Notebook: mutations in a nanobody against a MurR/RpiR family transcriptional regulator

The surface covered by the binder is a patch of helices and loops on a MurR/RpiR family transcriptional regulator from an unclassified Rhizobium; the sequence used may be a single domain.

Target sequence: MVRAQSRLCAPKDLEAFRQMIATRLLVFPDRSERVARLALDRPEAIAFGTLQSVARECAVANTTVFRAAQAAGFDGFADFRMMFIRHVRSRHKEK
Starting nanobody: DVQLQASGGGSVQAGGSLRLSCVASQNISDGYSWGWYRQVPGSQRERVALILDDNTRYAGSVEGRFTISRDNAKNSIYLQMNNLKPEDSAVYYCRAQDDSSYWGQGTQVTVSS

The predicted pose of the binder on its target:
């Protein structure tokens, strides 16, 4: 069954991602929540990580990392990761 | 790096069928999200279909008419397009994702009234 999140646009940035989680527009079932929690706590771990490093840190399967990215409204992990890369870059420039 | 080659485009009349193929340069086993996208000049590339393991997702406009599938033995993914409409005319691209994103070259689909 296709999840209802297929009707949501992906968050444009990390602040939107946080807001959508806080308002329950995004819900991460089961182990995929671990990926969302890592992403909120340490966005650099996503931005500088690989699929395998993120999965290992969260103690989940690679497919769970993909599912978390899709639950967040992205087509896959690379698109999800790009949001965090942009976030890290914007904070670096502000320094 | 994964190299992708898309093929199977062409011209058909409305109501016709086409099957697009995308061949990968390496094994397309687990660990990749695969998809088909399409683009009309002047518009953003839009998602048509995704496949991850056994899970598939479709754009609402093509659901029930298009089927994405994969054949690991041939390192290929396919898009079976049935009941084609003029609105389906576009350049179609295949894509693979892991921590990076890889795009195939486009294949033109033209559906005439």
């Amino acid at each position: 069954m296709v999840r209802a999140q297929s009707r949501l646009c992906a968050p444009k940035d990390l602040e939107a991602f946080r807001q959508m989680i806080a308002t329950r527009l995004l819900v991460f079932p089961d182990r995929s929540e671990r990926v969302a929690r890592l992403a909120l706590d340490r966005p650099e771990a996503i931005a500088f990580g690989t699929l395998q490093s993120v999965a290992r840190e969260c103690a989940v399967a690679n497919t769970t990392v993909f599912r978390a990215a899709q639950a967040a409204g992205f087509d896959g992990f690379a698109d999800f990761r790009m949001m965090f890369i942009r976030h890290v870059r914007s904070r670096h420039k502000e320094k | 790096d994964v190299q992708l080659q898309a093929s199977g485009g062409g011209s058909v009349q409305a109501g016709g069928s086409l099957r697009l193929s995308c061949v990968a340069s390496q094994n397309i086993s687990d660990g990749y999200s695969w998809g088909w996208y399409r683009q009309v000049p002047g518009s953003q590339r839009e998602r048509v279909a995704l496949i991850l393991d056994d899970n598939t997702r479709y754009a609402g406009s093509v659901e029930g008419r298009f089927t994405i599938s994969r054949d690991n033995a041939k390192n290929s993914i396919y898009l079976q397009m049935n009941n084609l409409k003029p609105e389906d005319s576009a350049v179609y691209y295949c894509r693979a994702q892991d921590d990076s994103s890889y795009w195939g070259q486009g294949t033109q689909v033209t559906v005439s009234s």

All structures and binding outcomes in this notebook are computational predictions, not measurements, and only experiments could confirm them.

Residues are numbered sequentially along each chain. In the target patch, helices carry L51, Q52, N62, T63, F66, R67, Q70, F77, A78, D79 and R81, while loops supply G49, T50, D75 and G76. The patch includes aromatic, acidic and positively charged side chains.

In the starting model, binder S33 (CDR1) and L52 (CDR2) rest against target F66, and R57 (CDR2) lies on Q70. Framework residues Y37 and R47 hold D75 by a hydrogen bond and a salt bridge, with L50 (CDR2) alongside. In CDR3, R95 forms a salt bridge with D79, the Q97 side chain hydrogen-bonds to the backbone of A78 and D79, and D98 pairs backbone to backbone with A78. D99 touches T50, bonds through its side chain to the backbone of L51 and through its own backbone to R81. This design is the first baseline.

1. Step 1 makes the CDR3 mutations Q97H/D98G/D99W. The variant is far inferior by the score, so the baseline stays. No reliable placement emerges, leaving the new contacts unreadable. At stake are Q97's bonds to A78 and D79 and D99's contacts with T50, L51 and R81. Tryptophan is much larger than aspartate and may not fit there, though the three changes cannot be separated.

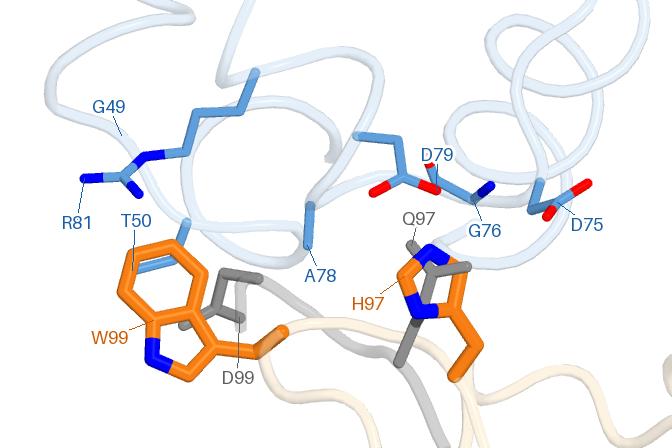
Close-up of Q97H and D99W near target residues T50, G76, A78, D79 and R81, with old side chains gray, new ones orange and the target blue. In every panel, a dashed line is a polar contact in that particular model; some don't hold up in repeat predictions, and the text doesn't count them.

2. Step 2 makes L52M in CDR2 and D98N in CDR3. The pair is superior by the score and becomes the baseline. M52 still covers target F66 and now also reaches N62 and T63, while N98 keeps the backbone pairing with A78. R57 loses its contact with Q70. Methionine's longer, flexible side chain probably explains the wider reach, but the gain belongs to the pair.

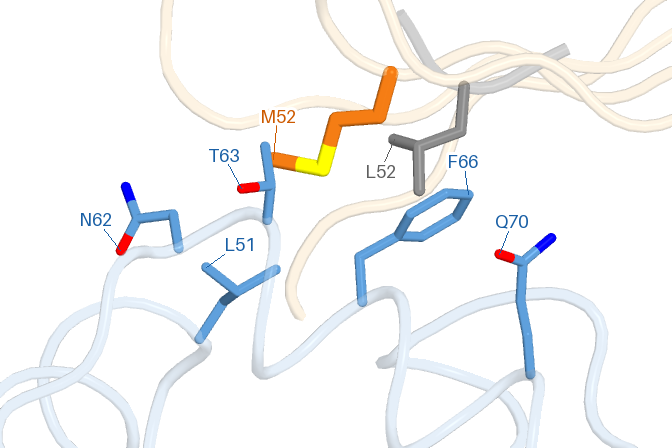
Close-up of L52M beside target residues N62, T63, F66 and Q70.

3. Step 3 brings D53W/N55Y in CDR2 and S100P in CDR3. It underperforms the baseline in silico by a wide margin and is dropped. D53 had rested on target T63, N55 had only grazed F66, R67 and Q70, and S100 had brushed A78. The variant's pose is too uncertain to show replacements. Two large aromatic side chains may crowd this surface.

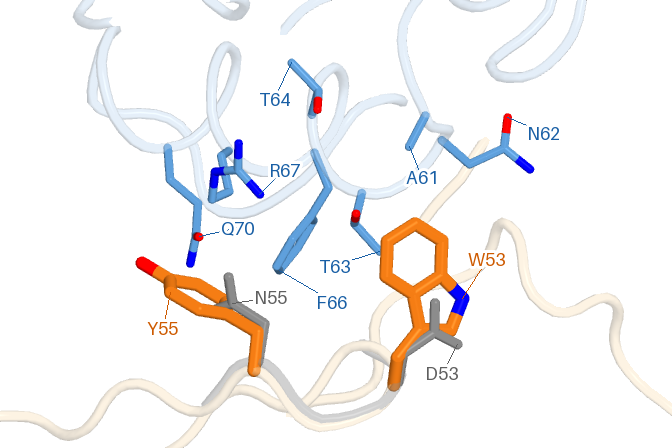
Close-up of N55Y and D53W near target residues T63, F66, R67 and Q70, with the variant laid onto the earlier design's pose.

4. Step 4 combines L50K in CDR2 with Q97S in CDR3. By the score it is far inferior, and the baseline is kept. L50 had sat beside target D75, and Q97 had gripped G76, A78 and D79 by contact and hydrogen bonds. The model gives no trustworthy pose for the variant. Serine is shorter than glutamine and probably cannot replace all those bonds; the part played by L50K stays open.

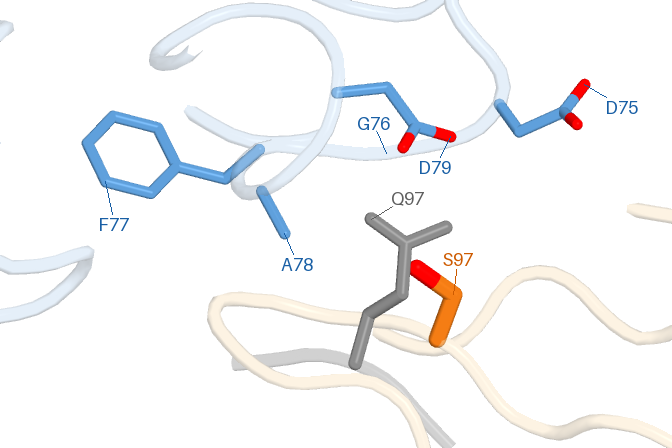
Close-up of Q97S near target residues D75, G76, A78 and D79.

5. Step 5 makes G31D in CDR1 and N98D/D99A in CDR3. The variant is inferior by the score and is not carried forward. The binder shifts on the target: D31 gains a backbone hydrogen bond to R67, and S33 a hydrogen bond to Q70, but D98 and A99 now only skim T63, with D98 also near F66. R47 trades its salt bridge with D75 for contact with L8 and a side-chain bond to the backbone of G73. L50 leaves D75, and M52 leaves F66. Losing a pairing of opposite charges plausibly costs more than these gains return, but no single mutation can be blamed.

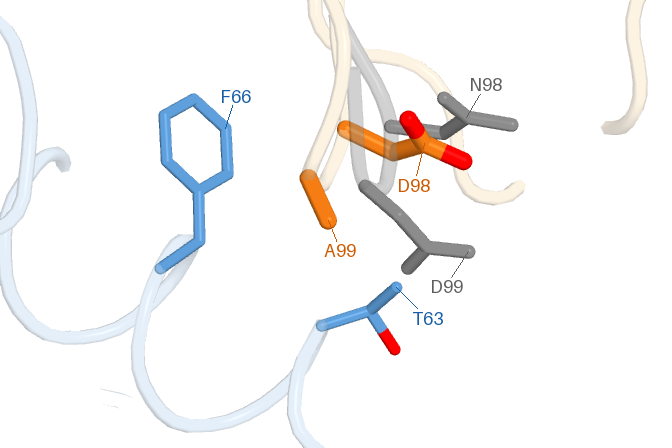
Close-up of D99A and N98D near target residues T63 and F66, with the old binder laid onto the new pose.

6. Step 6 tests S33V in CDR1 alone. It is far inferior by the score, and the baseline remains. S33 sits against target F66, where a greasier valine might look welcome, yet no dependable pose results. The contacts do not explain this. Loss of the serine hydroxyl is a possible cause, although the baseline shows no hydrogen bond from it.

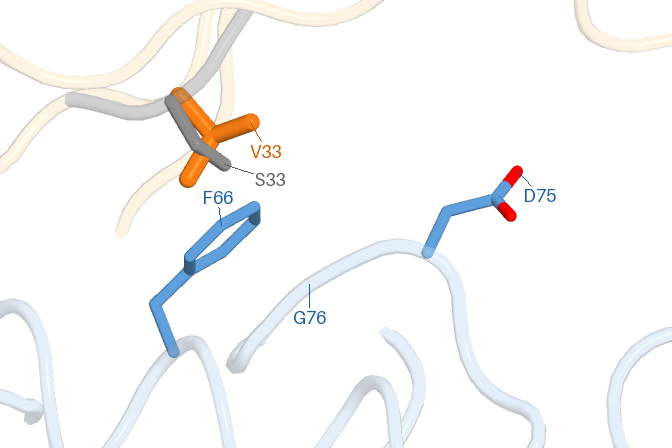
Close-up of S33V near target residues F66, D75 and G76.

7. Step 7 makes M52W/R57F in CDR2 and D99A in CDR3. In silico it falls far behind the baseline, which stands. M52 had covered target N62, T63 and F66; R57 had merely grazed R7 and Q70; D99 had held T50, L51 and R81. The new arrangement cannot be resolved with confidence. Tryptophan may be too bulky for the space methionine fills, but the mutations were not tested apart.

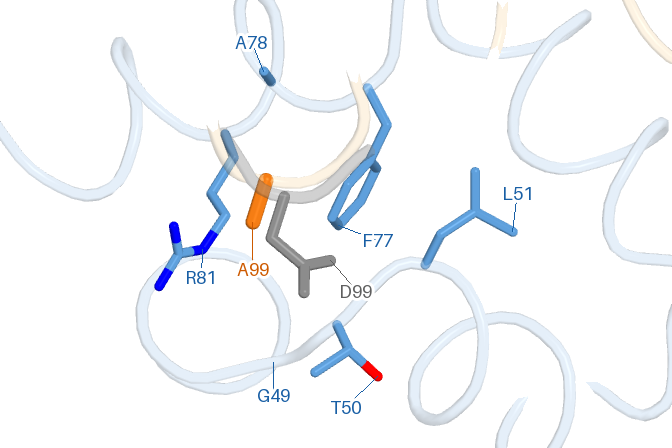
Close-up of D99A near target residues T50, L51, A78 and R81, with the variant laid onto the earlier design's pose.

8. Step 8 makes L50A in CDR2 and R95K/N98I in CDR3. It scores level with the baseline, which is retained. A50 still touches target D75, K95 keeps the salt bridge with D79, and I98 adds contact with L51 while holding its backbone bond to A78. R57 gains a side-chain bond to the backbone of F74, but S33 leaves F66 and D53 leaves T63. The preserved positive charge at position 95 probably helps hold the pose.

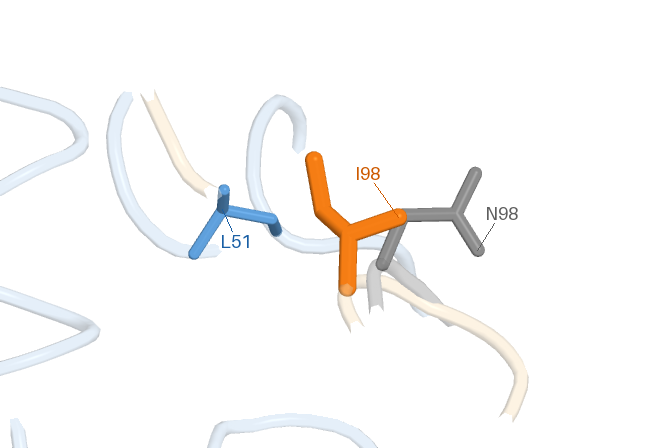
Close-up of N98I beside target residue L51.

9. Step 9 pairs N55S in CDR2 with Q97L in CDR3. The variant is inferior by the score, and the baseline holds. S55 has no lasting contact, where N55 had grazed F66, R67 and Q70. L97 rests on target D75 but gives up G76, A78 and the hydrogen bonds to A78 and D79. Leucine's side chain cannot form hydrogen bonds, which probably contributes.

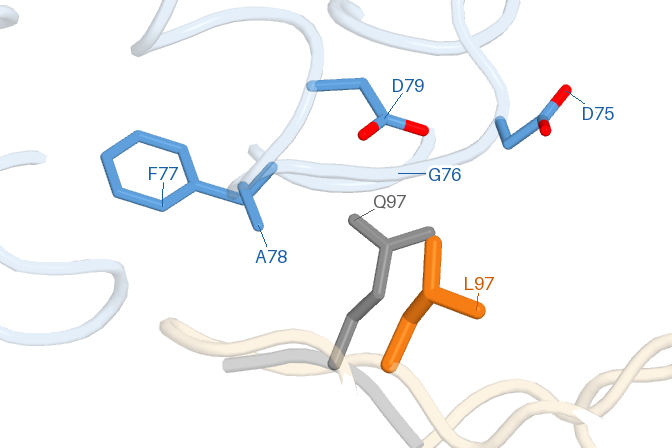
Close-up of Q97L near target residues D75, G76, A78 and D79.

10. Step 10 makes S33A in CDR1 and D99Q/S100K in CDR3. It is far inferior by the score, so the baseline is unchanged. S33 had faced target F66, D99 had contacted T50, L51 and R81, and S100 had lightly touched A78. None of the replacements can be placed reliably. The missing hydroxyl at position 33 is again a candidate cause, but the other two mutations confound it.

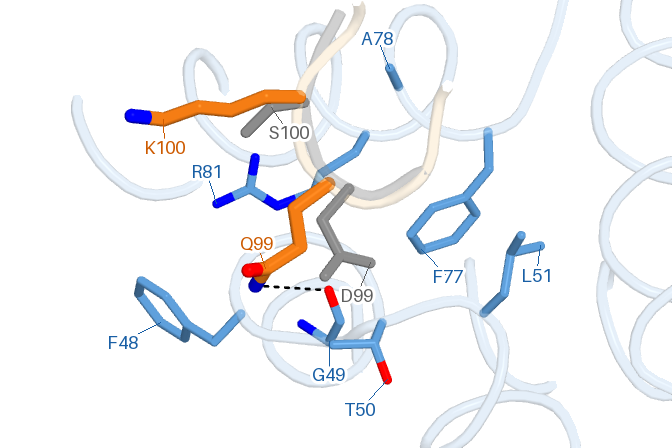
Close-up of D99Q and S100K near target residues T50, L51, A78 and R81.

11. Step 11 makes R95F/S101T in CDR3. It underperforms the baseline heavily in silico and goes no further. R95 had paired with target D79, whereas S101 had only brushed A78. The variant yields no well-defined pose. Phenylalanine carries no charge to pair with D79, a likely part of the loss.

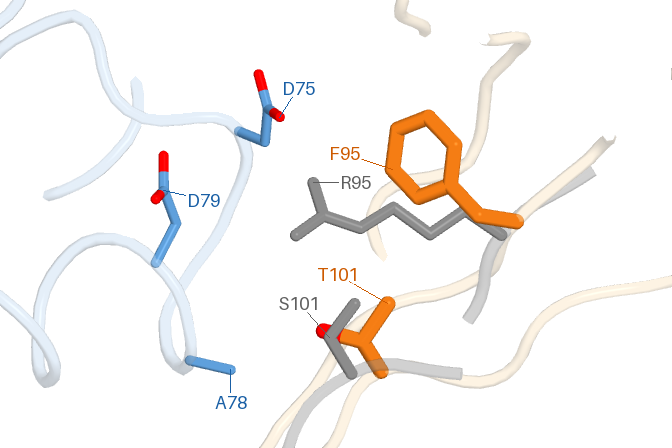
Close-up of R95F and S101T near target residues D75, A78 and D79.

12. Step 12 makes one CDR2 mutation, N55D. It is far superior by the score and becomes the baseline. Where N55 had grazed its neighbors, D55 rests on target F66 and forms a salt bridge with R67. M52 also reaches L51, the N98 side chain bonds to the L51 backbone, and D99 touches R81 while losing its own side-chain bond to L51. Opposite charges at D55 and R67 offer a simple explanation, and here the gain belongs to one mutation.

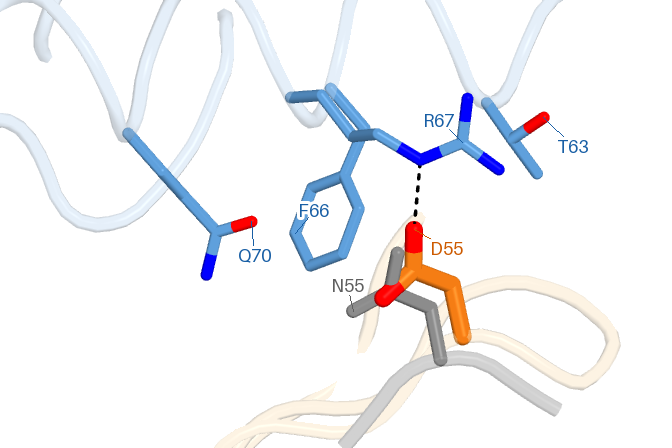
Close-up of N55D near target residues T63, F66, R67 and Q70.

13. Step 13 makes S33K in CDR1 and N98V in CDR3. By the score it is far inferior, and the baseline stays in place. S33 had rested on target F66; N98 had bonded through its side chain to the L51 backbone and through its backbone to A78. No firm pose is available for the pair. Valine cannot supply the side-chain hydrogen bond, which may matter, but S33K is an equally open suspect.

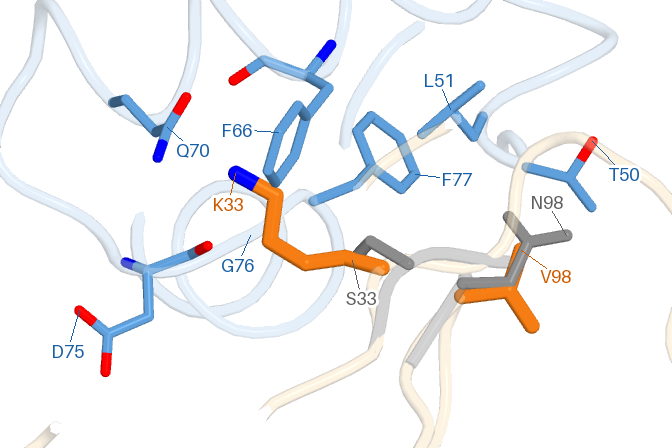
Close-up of N98V and S33K near target residues L51, F66, Q70 and G76, with the variant laid onto the earlier design's pose.

14. Step 14 makes G31S in CDR1, R57N in CDR2 and D99A in CDR3. The variant outperforms the baseline in silico and replaces it. S31 forms a backbone hydrogen bond to target Q52, and N57 exchanges R57's contact with Q70 for a hydrogen bond. A99 keeps D99's contacts with T50 and R81, including the backbone bond to R81. L50 now also touches F66 and Q70. Asparagine's polar side chain suits glutamine, but credit is shared among the three.

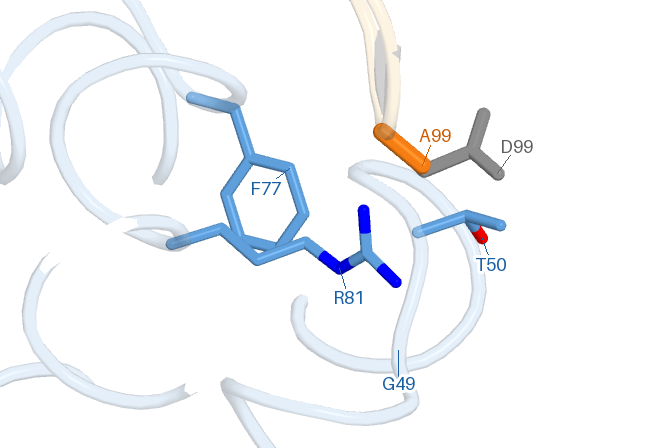
Close-up of D99A near target residues G49, T50, F77 and R81.

15. Step 15 makes D55S/T56R in CDR2 and N98G in CDR3. It is far inferior by the score, leaving the baseline as it was. S55 still meets target F66 but loses the salt bridge with R67, and R56, like T56, finds no stable partner. G98 only skims F77 and A78, forfeiting N98's bonds to L51, Q52 and A78. S31 loses its bond to Q52, and A99 its packing against R81. Uncharged serine cannot replace aspartate's pairing with R67, a probable part of the drop.

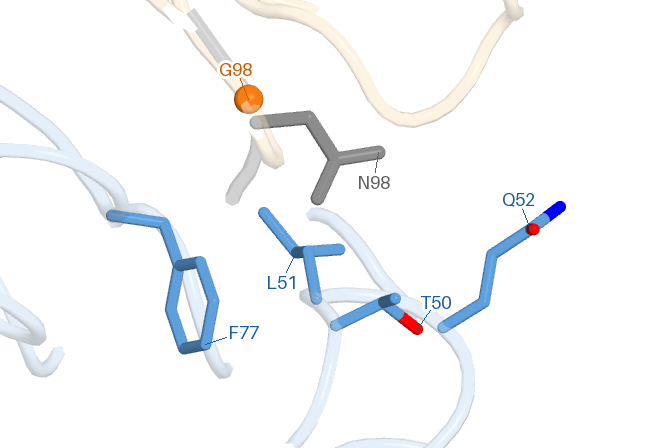
Close-up of N98G near target residues T50, L51, Q52 and F77.

16. Step 16 makes I51V/N57H in CDR2. The result is far inferior by the score, and the baseline is kept. V51 grazes target F66 just as I51 did. H57 merely grazes Q70 instead of hydrogen-bonding to it, and L50 also loses Q70. These changes seem too small to explain so large a fall.

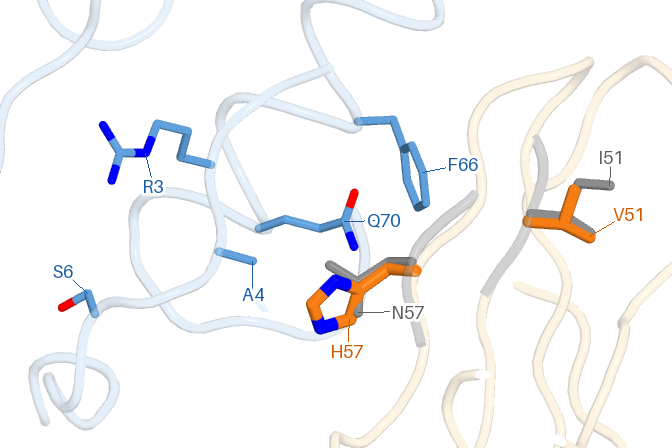
Close-up of N57H and I51V near target residues R3, F66 and Q70.

17. Step 17 makes S31T in CDR1 and R95Q/S101I in CDR3. In silico it trails the baseline by a wide margin and is set aside. S31 had bonded through its backbone to target Q52, R95 had paired with D79, and S101 had brushed A78. The model does not commit to a pose. Glutamine is neutral and cannot form R95's salt bridge, which may be one cause among the three.

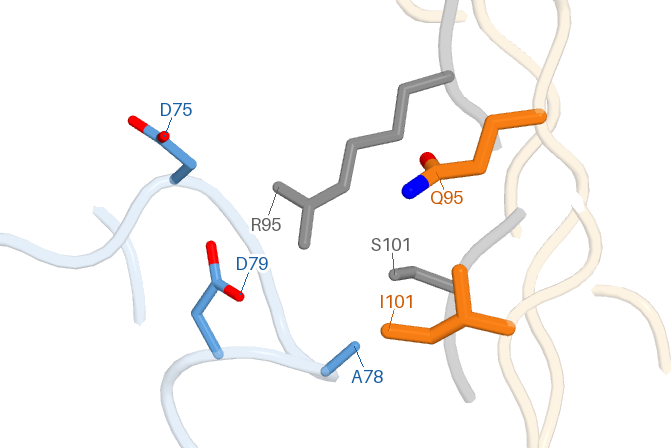
Close-up of S101I and R95Q near target residues D75, A78 and D79.

18. Step 18 makes L50F/I51L in CDR2 and S100N in CDR3. It is far inferior by the score, and the baseline stands. L50 had touched target F66, Q70 and D75, I51 had grazed F66, and S100 had skimmed A78 and R81. The variant's position remains unresolved. Phenylalanine is bulkier than leucine and may not fit among those three residues, though its neighbors changed too.

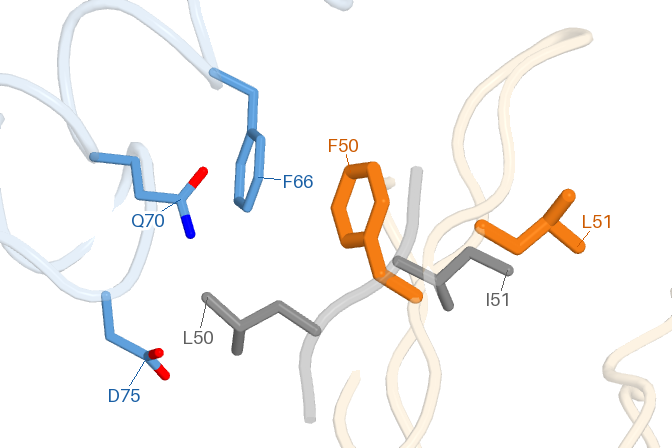
Close-up of L50F and I51L near target residues F66, Q70 and D75.

The best design is therefore the one from step 14, carrying G31S/L52M/N55D/R57N/D98N/D99A relative to the start. It is far superior to the start by the score, and its interface is predicted with confidence.

Best design: DVQLQASGGGSVQAGGSLRLSCVASQNISDSYSWGWYRQVPGSQRERVALIMDDDTNYAGSVEGRFTISRDNAKNSIYLQMNNLKPEDSAVYYCRAQNASSYWGQGTQVTVSS

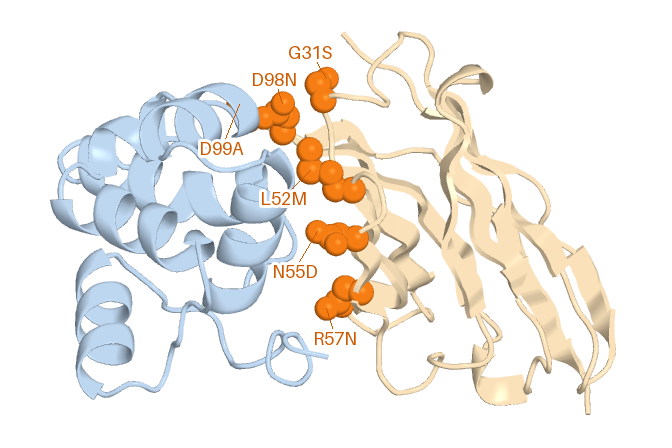
The whole final complex, with the target pale blue, the binder pale orange and the side chains that differ from the start shown as orange spheres.

What this target wants from a binder

The predictions most clearly favor an acid at binder position 55, facing target R67: N55D was tested alone and brought a large gain. They also favor serine at 33 beside F66. Valine alone scores far worse there, and alanine and lysine appear only in losing sets.

The remaining lessons are less certain because mutations came together. Position 95 appears to want a positive charge for D79: lysine holds level, while phenylalanine and glutamine appear only in losing sets. Position 97 favors glutamine, whose side chain can bond to the backbone of A78 and D79; histidine, serine and leucine all sit in losing sets. At 52, flexible methionine suits N62, T63 and F66, whereas tryptophan does not appear to.

Asparagine at 98 can bond to L51 and Q52. Isoleucine held level there before those side-chain bonds appeared, while valine and glycine later accompanied large losses. Asparagine at 57 suits Q70 better than histidine seems to. Position 50 favors a modest greasy side chain, with leucine kept, alanine level, and lysine and phenylalanine in losing sets. Small alanine is acceptable at 99 in the best design, though it also appears in losing combinations. Y37 and R47, which meet D75, were never varied.

Overall, the predictions favor matching charges to R67 and D79, keeping the hydrogen bonds near A78, and covering F66 without excess bulk. They advise against large aromatic replacements in CDR2 and against casual changes at 100 and 101, where even light contacts accompany losses of unclear origin.